Target, a mobilization protein from Gammaproteobacteria (possibly one domain of it): MTELERMLLDRLERIETAHRQQTAALEQQLQQQARSLNELQTACTSALASCGTLCSELQHEFETLRNGVDRSNRATTTALGSLSSSVNDLSKALDALHRAQR

Starting design, an 82-residue minibinder: GSLERTIRDLEDAIEAIEDEIKALKRFGRALRKLRRAASGDLGPEQEQQFDQQERPTEELLEHAEQRRADFRELLALVRALE

A model of the two together, with the target as the first chain:
Amino acid sequence: MTELERMLLDRLERIETAHRQQTAALEQQLQQQARSLNELQTACTSALASCGTLCSELQHEFETLRNGVDRSNRATTTALGSLSSSVNDLSKALDALHRAQR
Amino acid sequence: GSLERTIRDLEDAIEAIEDEIKALKRFGRALRKLRRAASGDLGPEQEQQFDQQERPTEELLEHAEQRRADFRELLALVRALE
């Protein structure tokens, strides 16, 4: 296994572990933020008539954020899976080459 | 081959992370804009509610920026194998 392949395998394992742990935590955090954001919107709208437009803008930006996080998590999961398959295929090819050289 | 697909998927992931970073920054700006507009008319409970939005948002941004760096590194390594 080349030095580049070793570096790639090491980084992939670390990033995949971090991604798995972070995805569940991010989903919970966004759910908590959504609930408290609704409460904040209600309080601000009740206190100030002029805040209504800003609260609507804030809700829109949060939904855009939620969708962005979901797309990012899906795309990173796909990329990590493709990379894992590529590394596995390379490992098998190198093992077969090594055996053929005996 | 399989490396071409992997490179494309890594590029798509980086683009999605960059969009997430932009959305985090936009949400943070919208949140601070509302906070400024409401300042002086809110009690301590609402000030705490703003902090409870701003703090996790900054944490999410820090994590997204780290993910961008990690995936950029993965992409660079895969391209070197190509």
């Amino acid at each position: 296994m080349t030095e580049l392949e070793r570096m790639l395998l090491d980084r992939l394992e670390r990033i995949e572990t971090a991604h798995r742990q972070q995805t569940a935590a991010l989903e919970q955090q966004l759910q908590q933020q959504a609930r408290s954001l609704n409460e904040l919107q209600t309080a601000c709208t009740s206190a100030l008539a002029s805040c209504g437009t800003l609260c609507s803008e804030l809700q829109h930006e949060f939904e855009t954020l939620r969708n962005g996080v979901d797309r990012s998590n899906r795309a990173t999961t796909t990329a990590l899976g493709s990379l894992s398959s590529s590394v596995n295929d390379l490992s098998k090819a190198l093992d077969a080459l090594h055996r053929a050289q005996r | 081959g399989s490396l071409e697909r992997t490179i494309r998927d890594l590029e798509d992931a980086i683009e999605a992370i960059e969009d997430e970073i932009k959305a985090l920054k936009r949400f943070g700006r919208a949140l601070r804009k509302l906070r400024r507009a409401a300042s002086g008319d809110l009690g301590p409970e609402q000030e705490q509610q703003f902090d409870q939005q701003e703090r996790p948002t900054e944490e999410l941004l820090e994590h997204a920026e780290q993910r961008r760096a990690d995936f950029r590194e993965l992409l660079a390594l895969v391209r070197a194998l190509e």

The site is long and mostly helical. Binder helix 1 runs mainly along target residues 51 to 86, helix 2 follows residues 4 to 44, and the connecting loop meets target L48. All structures and outcomes here are computed, and none has been checked by experiment. Each mutant is built on and compared with the reference, the best design so far.

## Mutant 1

The substitutions are A to L at position 13, L to Y at position 31 and R to V at position 67. The original residues contact target A75 and T76, L58, and S72, respectively. Predicted association deteriorates sharply, and the starting design remains the reference. No reliable bound structure emerges, so the cause cannot be traced.

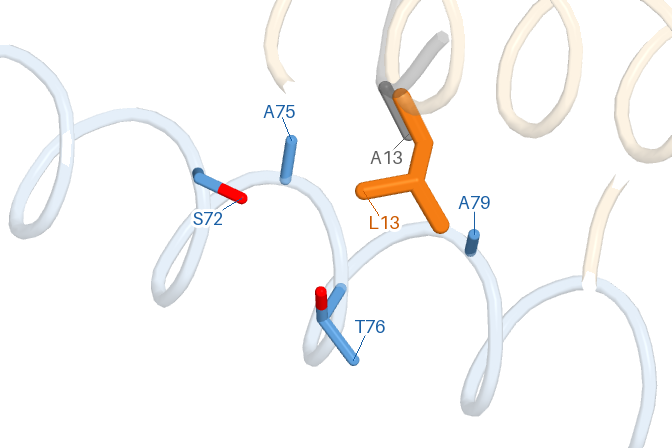
A to L at position 13 near target S72, A75, T76 and A79, with the old side chain gray, the new one orange and target residues blue. Only one of the repeated predictions is pictured each time, with dashes for its possible hydrogen bonds; the description keeps to bonds found in a majority of the models.

## Mutant 2

D to E at position 70 lengthens a side chain that forms a salt bridge with target R11 and rests on I15. Binding is predicted to be reduced. The glutamate keeps neither contact, suggesting that reach matters here as well as charge.

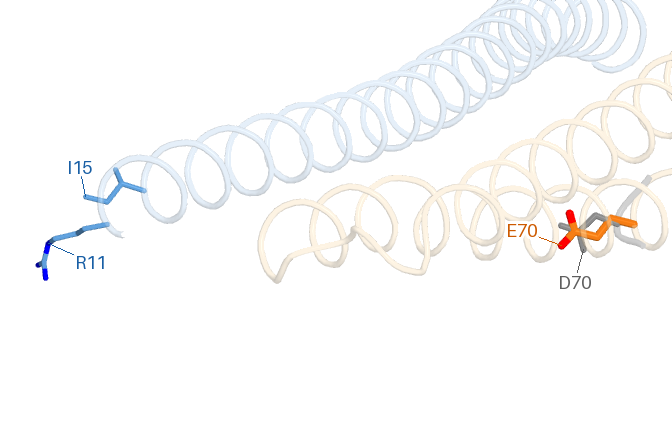
D to E at position 70, with target R11 and I15.

## Mutant 3

This mutant combines T to S at position 6, L to Q at position 60 and F to L at position 71. Binder T6 contacts target S82, L83 and S86; binder L60 meets target L26 and Q29; binder F71 touches target I15, T76 and L80. The combination improves predicted binding and becomes the reference.

Binder S6 adds a hydrogen bond to target S82, while L71 retains only target T76. Binder Q60 preserves the packing and hydrogen-bonds to target Q29 and Q33. An amide plausibly suits these glutamines, although no substitution is tested alone.

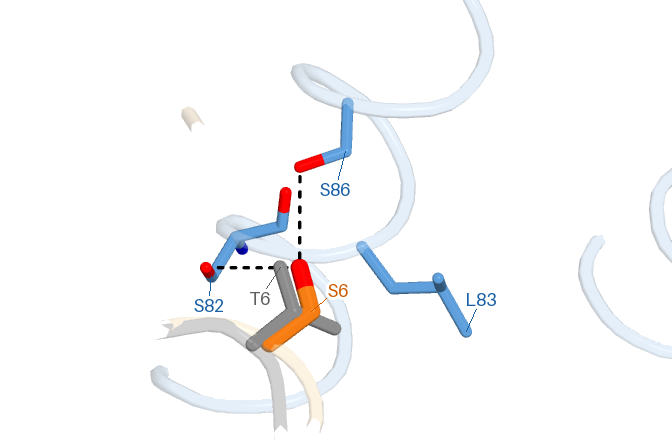
T to S at position 6, with target S82, L83 and S86.

## Mutant 4

D to W at position 41, Q to Y at position 49 and R to S at position 67 replace residues touching target L48, L40 and S72, respectively. This mutant is predicted to be a much weaker binder than the reference. Its placement on the target is too uncertain to explain why.

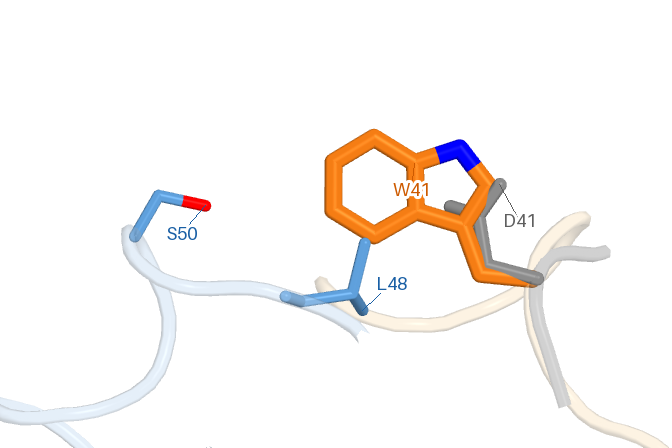
D to W at position 41, overlaid on the reference pose beside target L48 and S50.

## Mutant 5

L to P at position 81 replaces a leucine lying against target L4 and E5. Computationally, the mutant binds less favorably than the reference. Proline makes no lasting contact, and binder L77 and A80 lose target M7 and L4, respectively. Lost packing and a disturbed helix end may both contribute.

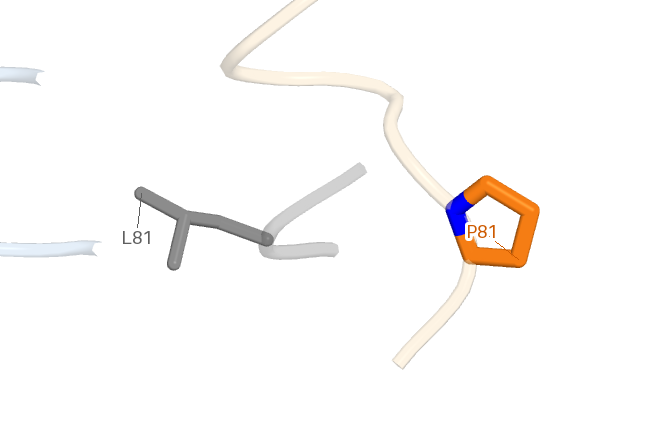
L to P at position 81, with the reference binder overlaid on the mutant pose.

## Mutant 6

The substitutions are Q to M at position 46, Q to F at position 52 and L to Y at position 74. The first glutamine touches target A43, the second grazes S36, and the leucine sits among target R11, L12, I15 and L83. Modelled association deteriorates greatly. Binder M46 and F52 find no stable partners, and Y74 keeps only target L83. Tyrosine may fit this largely aliphatic patch poorly, but its share of the loss is unknown.

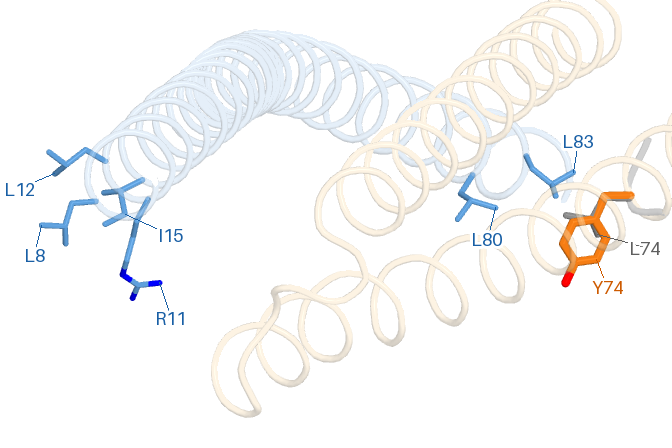
L to Y at position 74, with target R11, L12, I15 and L83.

## Mutant 7

A to G at position 37, L to E at position 42 and Q to E at position 52 alter residues with only glancing contacts, near target L48 and L54, A43 to A47, and S36, respectively. Binding is expected to be greatly reduced. Neither glutamate engages, G37 merely brushes target L48, and binder D41 and Q46 lose their packing. Added flexibility and charge may unsettle the loop region.

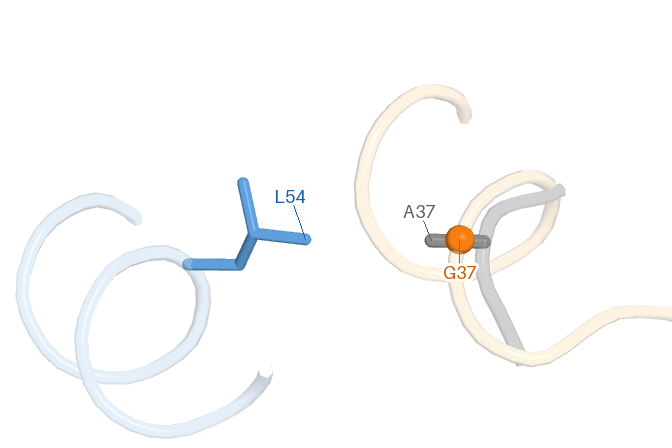
A to G at position 37, with target L54.

## Mutant 8

A to N at position 16, Q to I at position 49 and A to P at position 80 replace residues touching target S72, L40 and L4, respectively. Together they reduce predicted binding substantially. Binder N16 adds target R71 and A75, and I49 adds target S36, but P80 loses target L4. As in mutant 5, binder L77 also loses target M7, consistent with proline distorting this helix end.

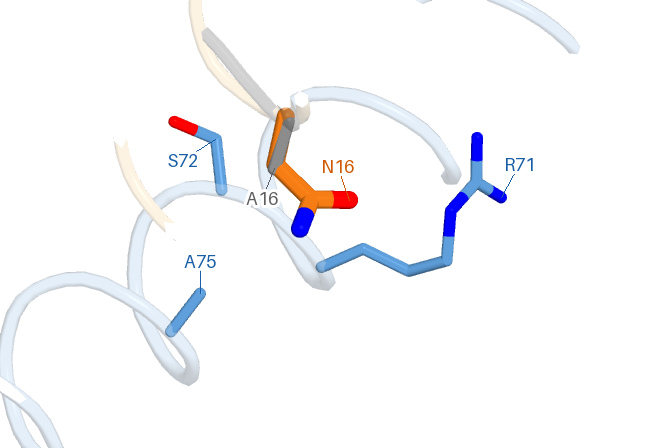
A to N at position 16, with target R71, S72 and A75.

## Mutant 9

F to I at position 50 removes a ring resting on target L40. The mutant is a weaker predicted binder than the reference. Isoleucine scarcely reaches that leucine, probably because its branched side chain is shorter.

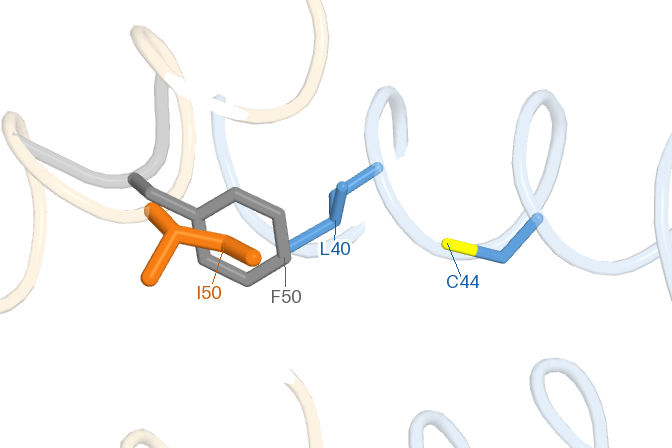
F to I at position 50, with target L40 and C44.

## Mutant 10

Q to N at position 49 shortens another neighbor of target L40. Computed binding compares unfavorably with the reference. Asparagine only grazes target S36 and L40, and binder Q53 loses its hydrogen bond to target S36. Glutamine's extra methylene appears to supply useful reach.

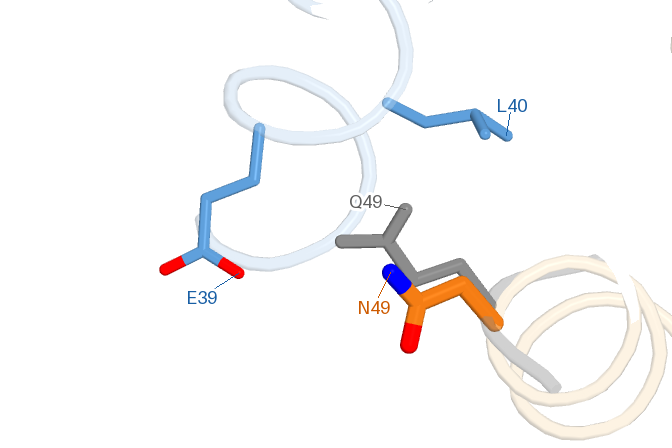
Q to N at position 49, with target E39 and L40.

## Mutant 11

This mutant carries A to L at position 23, F to Y at position 27 and A to S at position 30. Between them, the original residues cover target L37, L58, E61, F62, T64 and L65. Predicted association seems to hold, and the reference is unchanged.

Binder L23 keeps alanine's partners, Y27 loses only target L37, and S30 trades packing for a hydrogen bond to target E61. Elsewhere, the salt bridge from binder K33 to target E57 disappears. Gains and losses may roughly cancel.

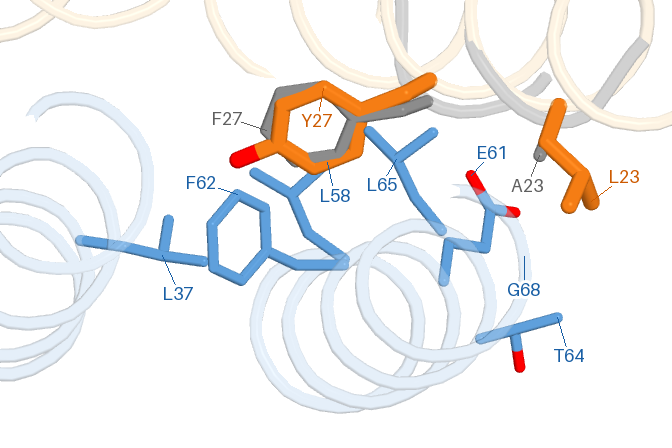
F to Y at position 27 and A to L at position 23, with target L37, L58, E61, F62, T64 and L65.

## Mutant 12

The substitutions are L to F at position 31, L to E at position 77 and V to L at position 78. Binder L31 touches target L58, L77 meets target M7, L8 and R11, and V78 meets target L8 and L83. Predicted binding is greatly reduced. Binder F31 keeps its partner and E77 forms a salt bridge with target R11, but neither E77 nor L78 holds target L8. The new charge pair may not repay the lost hydrophobic packing.

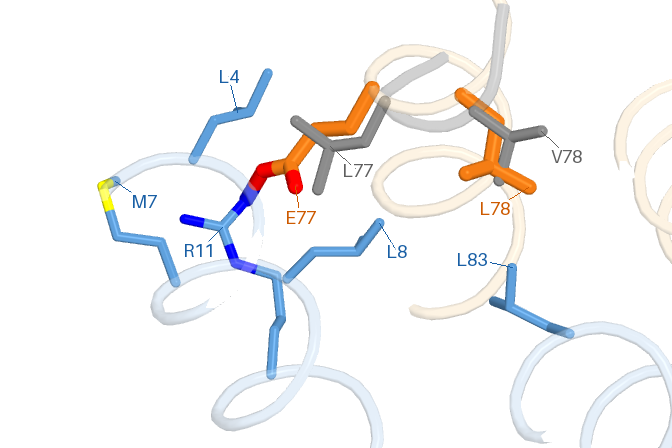
L to E at position 77 and V to L at position 78, with target M7, L8, R11 and L83.

## Mutant 13

P to T at position 56 replaces a proline within helix 2 that contacts target Q29 and Q33. The substitution improves modelled binding and is carried forward. Threonine keeps both partners, while binder L34, L42 and Q49 gain contacts with target L58, C44 and E39, respectively. Although nearby T57 and Q60 of the binder lose contacts, restoring a backbone NH may let the helix seat better overall.

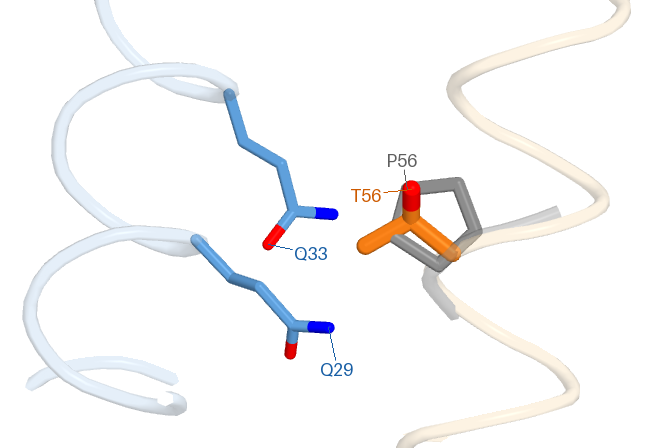
P to T at position 56, with target Q29 and Q33.

## Mutant 14

This mutant combines E to F at position 15, A to R at position 23 and L to E at position 71. Binder E15 has no regular partner, A23 touches target T64 and L65, and L71 touches target T76. It is a far weaker predicted binder than the reference. Binder F15 remains unengaged, R23 hydrogen-bonds to target T64 but approaches target R71, and binder E71 makes only faint contacts. Repulsion between the arginines and a charge in a mostly nonpolar patch are both plausible causes.

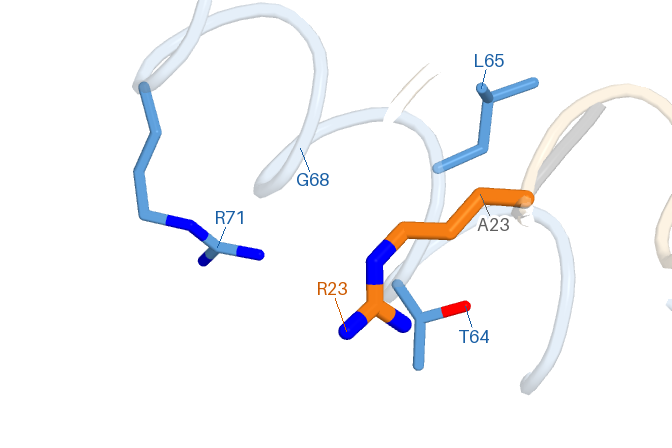
A to R at position 23, with target T64, L65, G68 and R71.

## Mutant 15

The substitutions are G to S at position 1, R to Q at position 67 and L to M at position 77. Binder G1 has no persistent contact, R67 now rests on target Q22, and L77 meets target M7, L8 and R11. Computationally, the mutant binds much less favorably. Binder S1 stays unengaged, Q67 hydrogen-bonds to target H19, M77 loses target R11, and A80 loses target L4. These modest shifts do not clearly explain so large a drop.

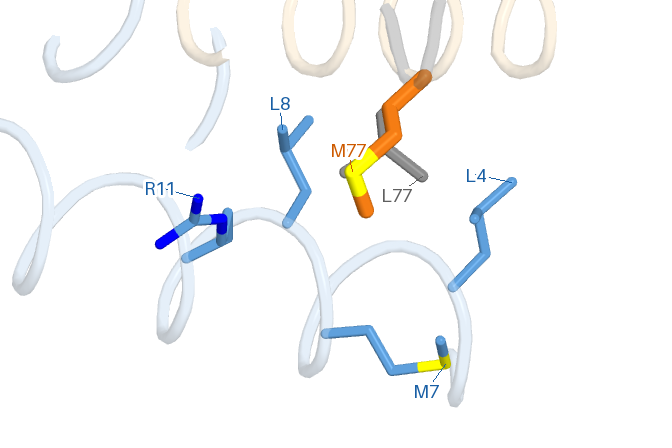
L to M at position 77, with target L4, M7, L8 and R11.

## Mutant 16

D to H at position 41 changes the loop residue lying against target L48. Predicted association improves, and this mutant becomes the reference. Histidine keeps the contact, while binder F50 gains target C44 and binder L34 loses target L54. A largely neutral ring may suit the leucine better than a carboxylate does.

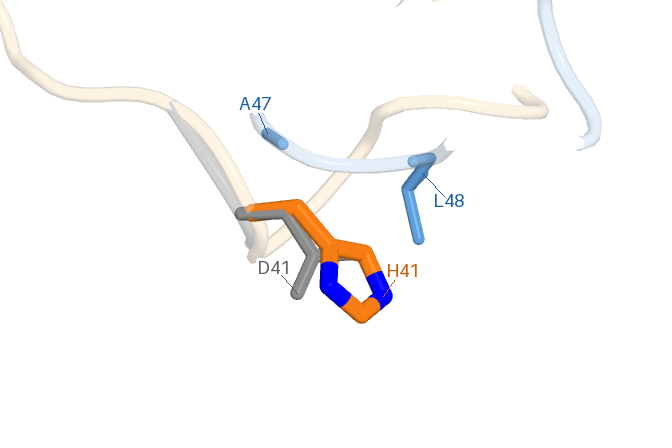
D to H at position 41, with target A47 and L48.

## Mutant 17

L to A at position 81 trims the side chain touching target L4 and E5. Binding is expected to be reduced, so the reference stands. Alanine retains only target L4, and distant binder F50 loses target C44. Because alanine favors helices, this result and mutant 5 together suggest that the leucine side chain itself matters.

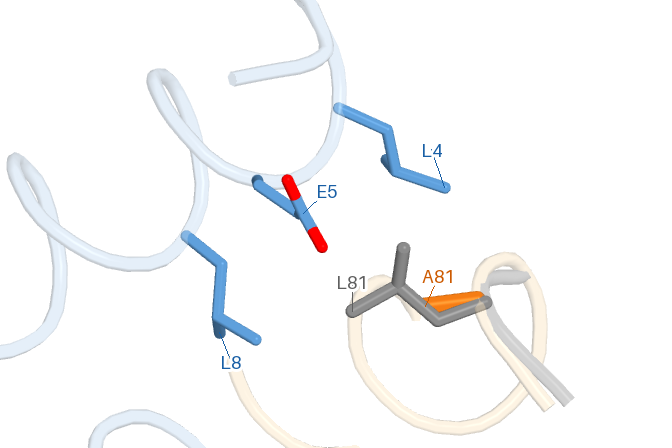
L to A at position 81, with target L4, E5 and L8.

## The resulting design and the target's preferences

The best design overall is mutant 16: GSLERSIRDLEDAIEAIEDEIKALKRFGRALRKLRRAASGHLGPEQEQQFDQQERTTEEQLEHAEQRRADLRELLALVRALE

It carries T to S at position 6, D to H at position 41, P to T at position 56, L to Q at position 60 and F to L at position 71. Its interface is modelled with confidence, and its predicted binding is far better than that of the starting design.

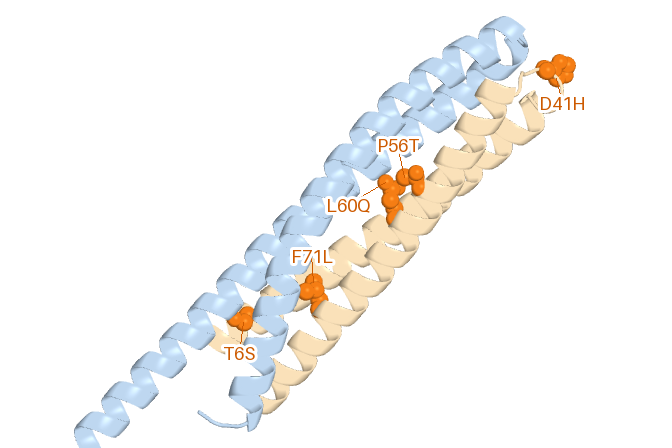
The final complex, with the target pale blue, the binder pale orange and side chains that differ from the start as orange spheres.

The predictions favor an extended hydrophobic face with polar groups where the target offers partners. Binder F27, L31 and L34 cover the patch around target L58, while aliphatic L74, L77, V78 and L81 of the binder cover target L4 to I15 and L83. Binder S6 and D9 hydrogen-bond to target serines, Q53 and Q60 bond to target glutamines, and R26, K33 and E73 pair with target E61, E57 and R11, respectively.

Single substitutions give the clearest support, favoring binder H41, T56, Q49, F50, D70 and L81 over the alternatives tested alone. The predictions disfavor proline in helix 2, shorter side chains at positions 49, 50 and 81, and a longer acid at 70. More tentatively, because the evidence comes from combined substitutions, they favor keeping binder R67 and avoiding aromatic rings at 31 and 74, positive charge at 23, and negative charge at 71 and 77.